The target is ribonuclease VapC.

Target sequence: MSERRQCGLLDTCVVIDLPQIDPELLPFEVAVPSMVLAELSQGVAMAKDPVQMLARAQRLADVEAEFTALPFDREAARRFGTLIALTIQAKRDPRPRRMGLMIAATAAAHGLPLYTRNADDFIGLEQGIEVIAV

Starting minibinder sequence: GEEERKKAFEFYLSALKKILKAYEEVLKEVDDEELKEDYEILKRAIKKFEKTEEPSEIALALAPIYFAGAMRAIKKNPLLREAYEKEIQ

Modelled complex:
């Protein structure tokens, strides 16, 4: 098997869908960027009713308990600038993509592939980040 | 349902412990940094799973992920495979 399967960073959609993803598609060790916790927290606040809010809060608590969270640090900030430049070069507006680009930048800063359900979001960014579709 | 998922979790945890023992046996004979790193990852995961009497939905999903990764390593390494086969007899 591949050495790339040693460790990888999961984006939000992969974390949410984790029980439905074939374990063989995922690396031996998985981590989350801290921005995923921010997105899950946003989901709690934006829940449409108390039942949904409780379910989302439980998921956030479980993710916090089970995953190592990797920070958006100085190196991630530098990689974010590169990904912004690549996004503009690909003729895309980086502003609605900021959260996703910060997540990708966190993965790049740690030398990890980003696992996502939405690899198309990262077309054109291959020089700055390795993305694996699951 | 829930009982089936809990039984699956217990199965994976038991299997992971046997895999950990296989790593320990190989590492007595071989000085390999990649094997040592895998061993430490697996050891930490097992320790975390053992503390949980009521595994979360995330823990239930993670156990098979660790198992899949460990089995890939066993397929690639004949010494690990031999040691693991002894553990599961």

All structures and binding effects described here are predicted by computation, not measured in a laboratory.

Round 1 tests A61P in binder helix 3, where alanine rests against target L18. Predicted affinity decreases, and the starting design remains the running best. Proline keeps that contact and reaches target P19, but the binder loses a salt bridge to target E29 and a hydrogen bond to target E66. Proline may distort the helix enough to disturb both.

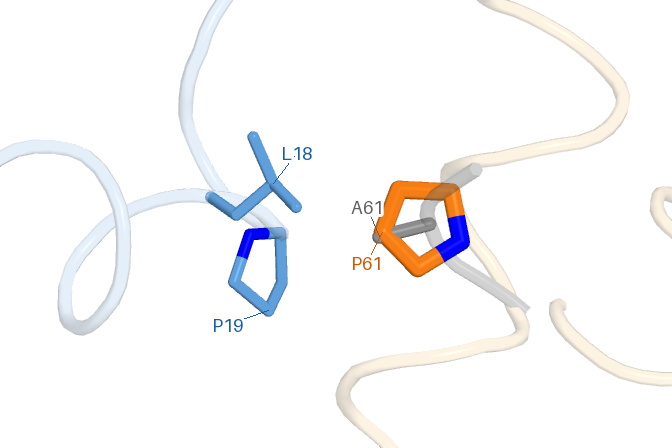
A61P beside target L18 and P19, with the old side chain gray, the new one orange and target residues blue. In every panel, a dashed line is a polar contact in that particular model; a bond that most other predictions lack is treated as absent in the text.

Round 2 tries E34G+Y66H+R72Q. Binder E34, in helix 2, has no lasting target contact. In helix 3, Y66 lies against target F28, while R72 forms a salt bridge with target E24 and hydrogen bonds to the E24 and L26 backbone. The combination is predicted to destabilize the complex greatly and is dropped. Histidine only grazes target F28, and glutamine trades the arginine's bonds for contact with target R4. Either loss could contribute.

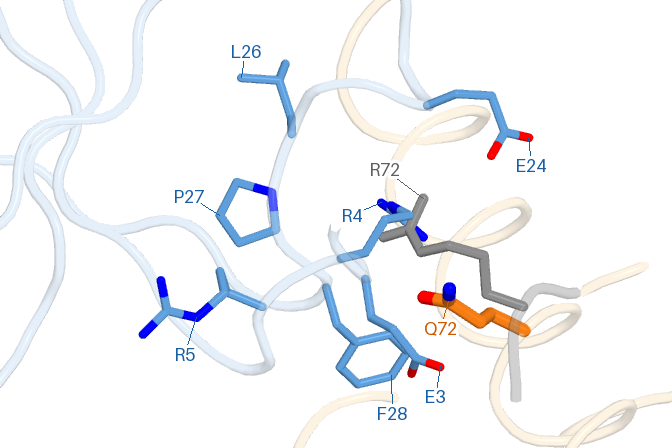
R72Q with target R4, E24, L26 and F28.

Round 3 makes I65V in helix 3, shortening a side chain that touches target L18, P23 and L26. Predicted affinity increases, making this the running best. Valine keeps target P23 and L26 but gives up L18, so the contacts do not explain the gain.

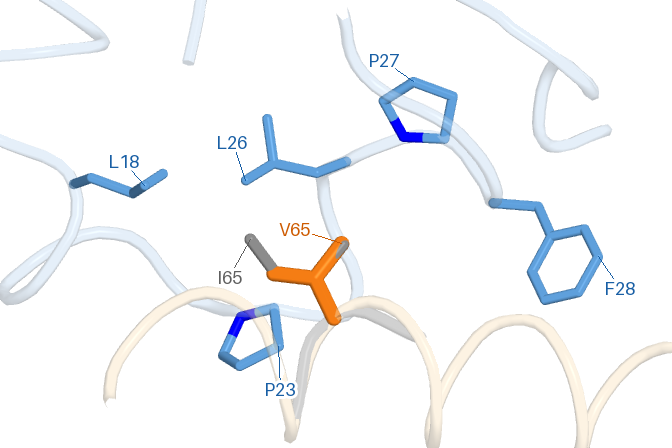
I65V among target L18, P23 and L26.

Round 4 combines D38L+E57K+Y66H. Binder D38, in helix 2, hydrogen-bonds to target Q6 and shares target F28 with binder Y66; E57, in helix 3, brushes target D62. The variant comes out far behind in the prediction, with no reliable placement on the target. Lost hydrogen bonding, charge reversal and a smaller ring are all possible causes.

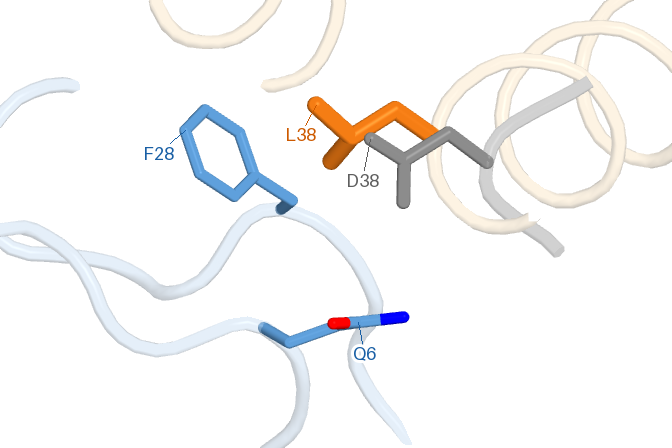
D38L near target Q6 and F28.

Round 5 introduces F49L+L62M+R72H. Binder F49, in helix 2, skims target E66. In helix 3, L62 contacts target L18 and F67, and R72 bonds to target E24 and L26. Predicted affinity is about unchanged, so the running best stands. The binder shifts: methionine adds target V30 and E66, histidine settles against target F28, and binder D38 and I41 leave that ring. Gains and losses may cancel.

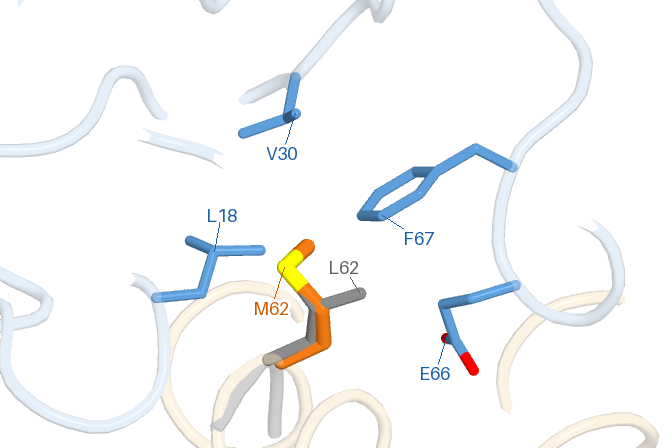
L62M with target L18, V30, E66 and F67.

Round 6 tests K48R in helix 2, where lysine lightly touches target A65, E66 and F67. The variant finishes about level in the prediction and is not kept. Arginine bonds to both the backbone and the carboxylate of target E66, but binder S56 loses its hydrogen bond to that residue, perhaps offsetting the benefit.

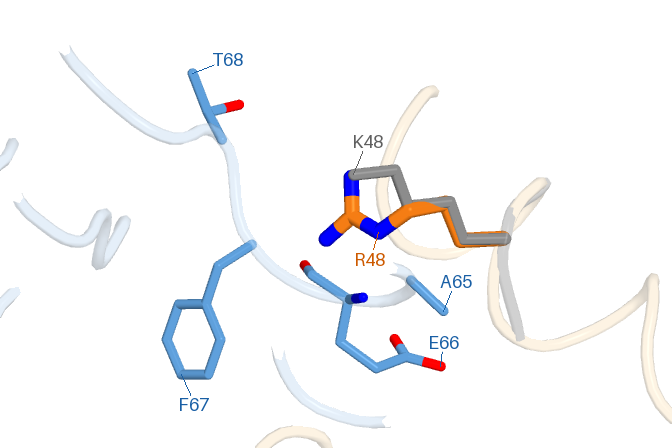
K48R beside target A65, E66 and F67.

Round 7 makes E57M, replacing the binder glutamate that just reaches target D62. The mutation is predicted to diminish binding sharply, and no dependable bound arrangement emerges. So slight a contact does not explain this. Since the variant containing E57K behaves similarly, the negative charge may help orient the binder.

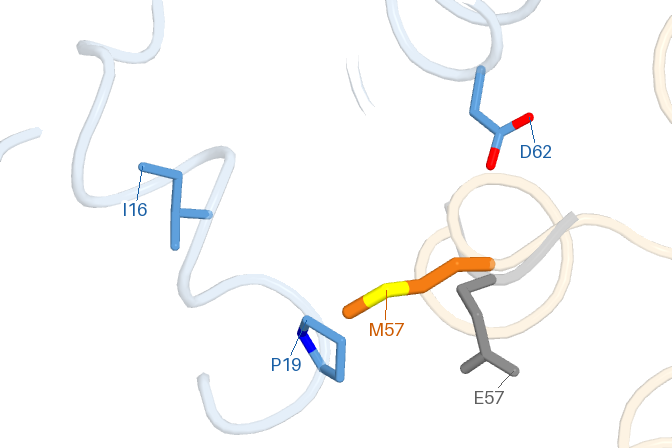
E57M overlaid on the earlier design's pose, with target I16, P19 and D62.

Round 8 tries A70M in helix 3, where alanine sits at the fringe of target F28. The variant is a poorer predicted binder and is set aside. Methionine makes fuller contact with the ring and no other contact is lost, leaving the decline unexplained.

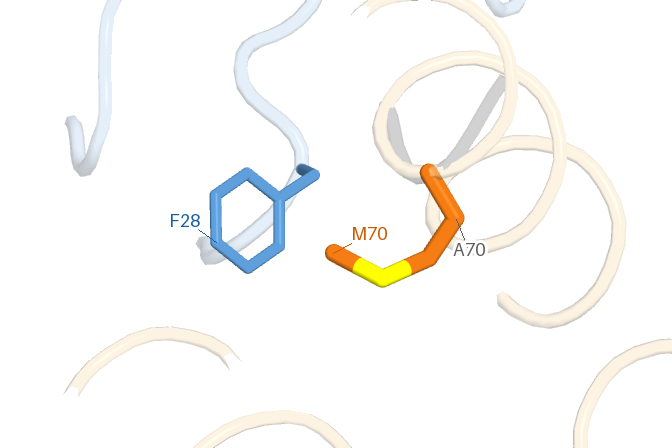
A70M next to target F28.

Round 9 tests P64Y at a helix 3 proline that leans on target P23. Predicted affinity holds roughly steady, and proline stays. Tyrosine also meets target P23. Binder A59 and L62 gain contact with target E66, while binder S56 loses its hydrogen bond and I58 leaves target F67, apparently an even trade.

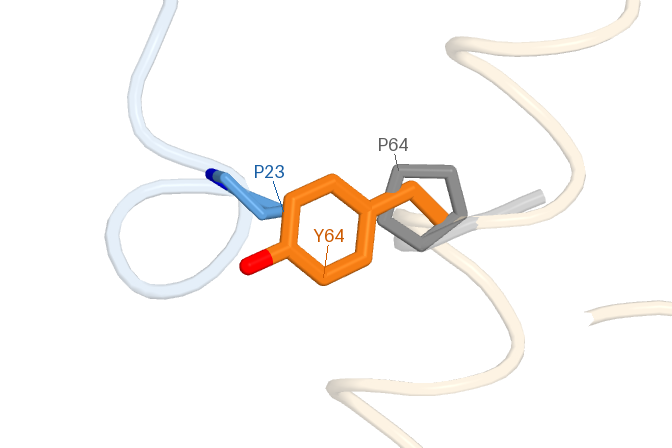
P64Y against target P23.

Round 10 makes A68R, changing another helix 3 residue that rests on target P23. This is predicted to destabilize the complex. Arginine forms a salt bridge with target E24 but no longer sits on P23. A probably exposed ion pair may be worth less than alanine's close nonpolar fit.

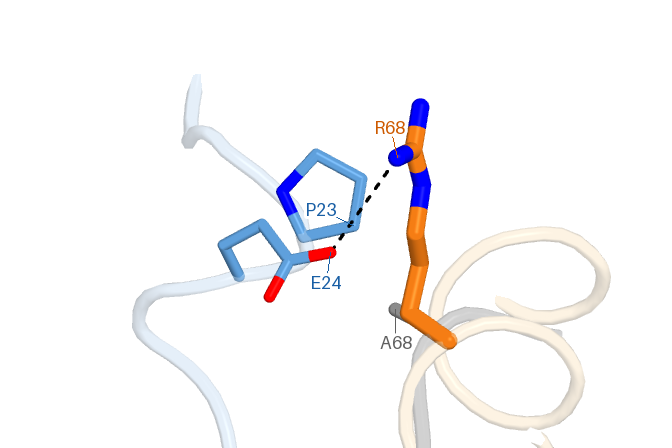
A68R with target P23 and E24.

Round 11 combines E57F+V65I+R72E. Binder E57 grazes target D62, V65 touches target P23 and L26, and R72 bonds to target E24 and the L26 backbone. Predicted affinity decreases steeply, and the binder cannot be placed with confidence. Removing the charge at binder position 57 and bringing an acid toward target E24 are both plausible causes.

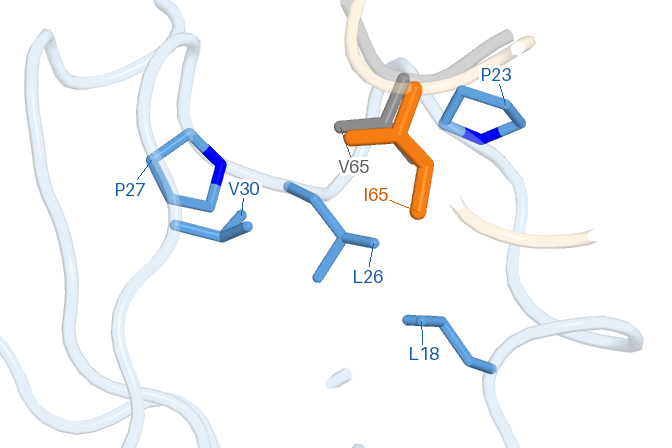
V65I near target L18, P23 and L26.

Round 12 tries R44A+I58R+L62Y. Binder R44, in helix 2, pairs with target E29. In helix 3, I58 nestles among target L18, D62, V63, E66 and F67, and L62 shares target L18 and F67. The result is a far poorer predicted binder with no trustworthy docked structure. Forcing arginine into a partly hydrophobic site may be costly, though the other mutations could also contribute.

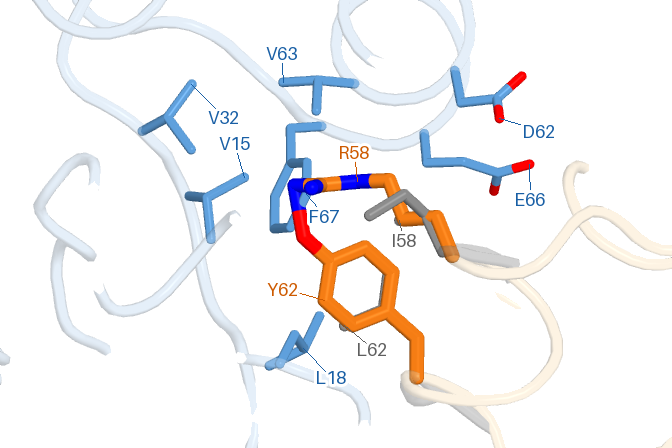
I58R+L62Y overlaid on the earlier design's pose, with target L18, D62, V63, E66 and F67.

Round 13 revisits the binder proline on target P23 with P64I. The mutation is predicted to boost binding and joins I65V in the running best. Isoleucine retains target P23, and binder K48, A59 and L62 close in on target E66. Binder S56 loses its hydrogen bond, and I58 leaves target V63 and F67. Tyrosine causes similar shifts without a gain, so isoleucine's compact, branched shape may matter more than simply removing proline.

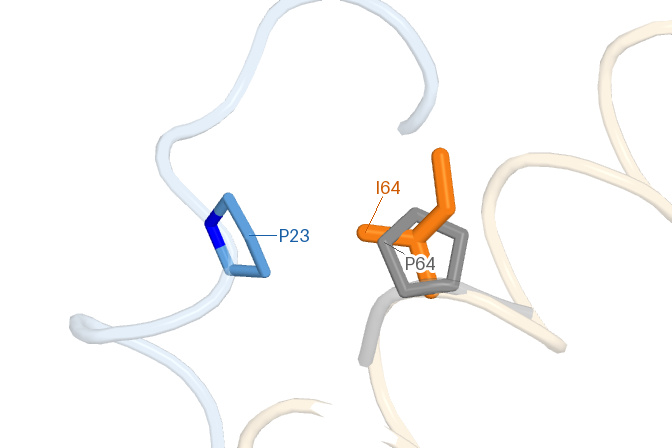
P64I against target P23.

Round 14 introduces E54K+A59S+V65I. Binder E54 lies in a loop without a steady target partner; in helix 3, A59 touches target E66, and V65 touches target P23 and L26. The variant comes out ahead in the prediction and becomes the running best. Serine hydrogen-bonds to target E66, isoleucine regains target L18, and binder E57 forms a salt bridge with target R59, consistent with its charge being useful. No single mutation can take the credit, and with round 3 favoring valine, the restored isoleucine may not itself help.

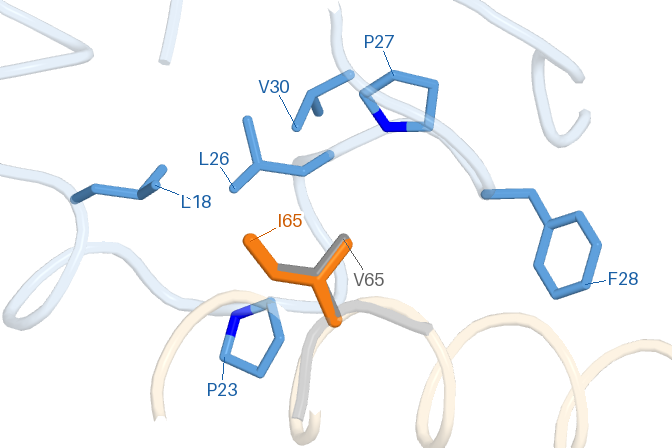
V65I among target L18, P23, L26 and V30.

Round 15 tests L42H in helix 2, where leucine lies against target F28. Predicted affinity decreases greatly, and leucine stays. Histidine still touches the ring, but binder Y66 no longer does, and binder K48 exchanges its hydrogen bond to target A65 for a salt bridge with target E66. A polar side chain probably disrupts the hydrophobic cluster around target F28.

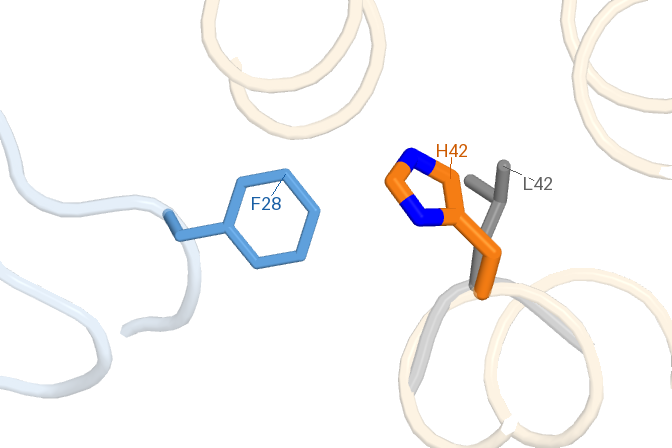
L42H beside target F28.

Round 16 combines E37D+L42N+L62Y. In binder helix 2, E37 brushes target Q6 and L42 contacts target F28; in helix 3, L62 meets target E66 and F67. Together they are predicted to diminish binding severely and are discarded. Aspartate loses touch with the target and asparagine hardly reaches target F28, although tyrosine adds target V30. Polar bonds to target R4, E29 and A65 also disappear. As in round 15, losing binder L42 is a likely contributor, though it is not isolated here.

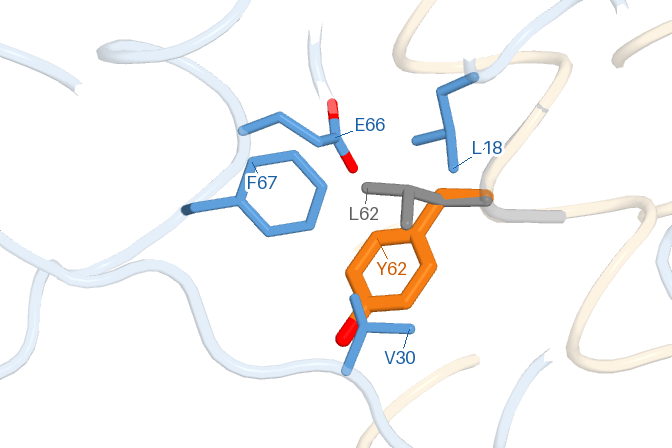
L62Y with target L18, V30, E66 and F67.

The best design overall comes from round 14 and is a far better predicted binder than the start. It carries E54K+A59S+P64I, with position 65 back at isoleucine.

Final sequence: GEEERKKAFEFYLSALKKILKAYEEVLKEVDDEELKEDYEILKRAIKKFEKTEKPSEISLALAIIYFAGAMRAIKKNPLLREAYEKEIQ

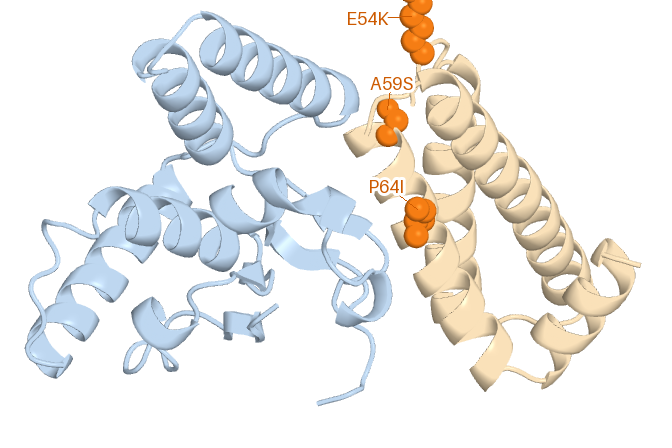
The final complex, with the target pale blue, the binder pale orange and side chains that differ from the start as orange spheres.

The predictions favor a binder whose helix 3 presents small or medium aliphatic side chains: I58 against target P19 and V63, A61 on target L18, L62 on target F67, and I64, A68 and isoleucine or valine at 65 around target P23. Target F28 appears to want hydrophobic and aromatic partners, supplied by binder I41, L42 and Y66.

Around this core, the favored design places binder E57 opposite target R59, E34 and D38 near target R4, S59 within hydrogen-bonding reach of target E66, and R72 at target E24 and the L26 backbone. Of these, only E57 is tested alone.

The predictions argue against replacing binder E57, and against polar residues at 42, proline at 61, arginine at 68 and methionine at 70. Histidine at 66, arginine at 58 and tyrosine at 62 are suspect, though seen only in combinations. An extra contact or salt bridge does not by itself ensure higher predicted affinity.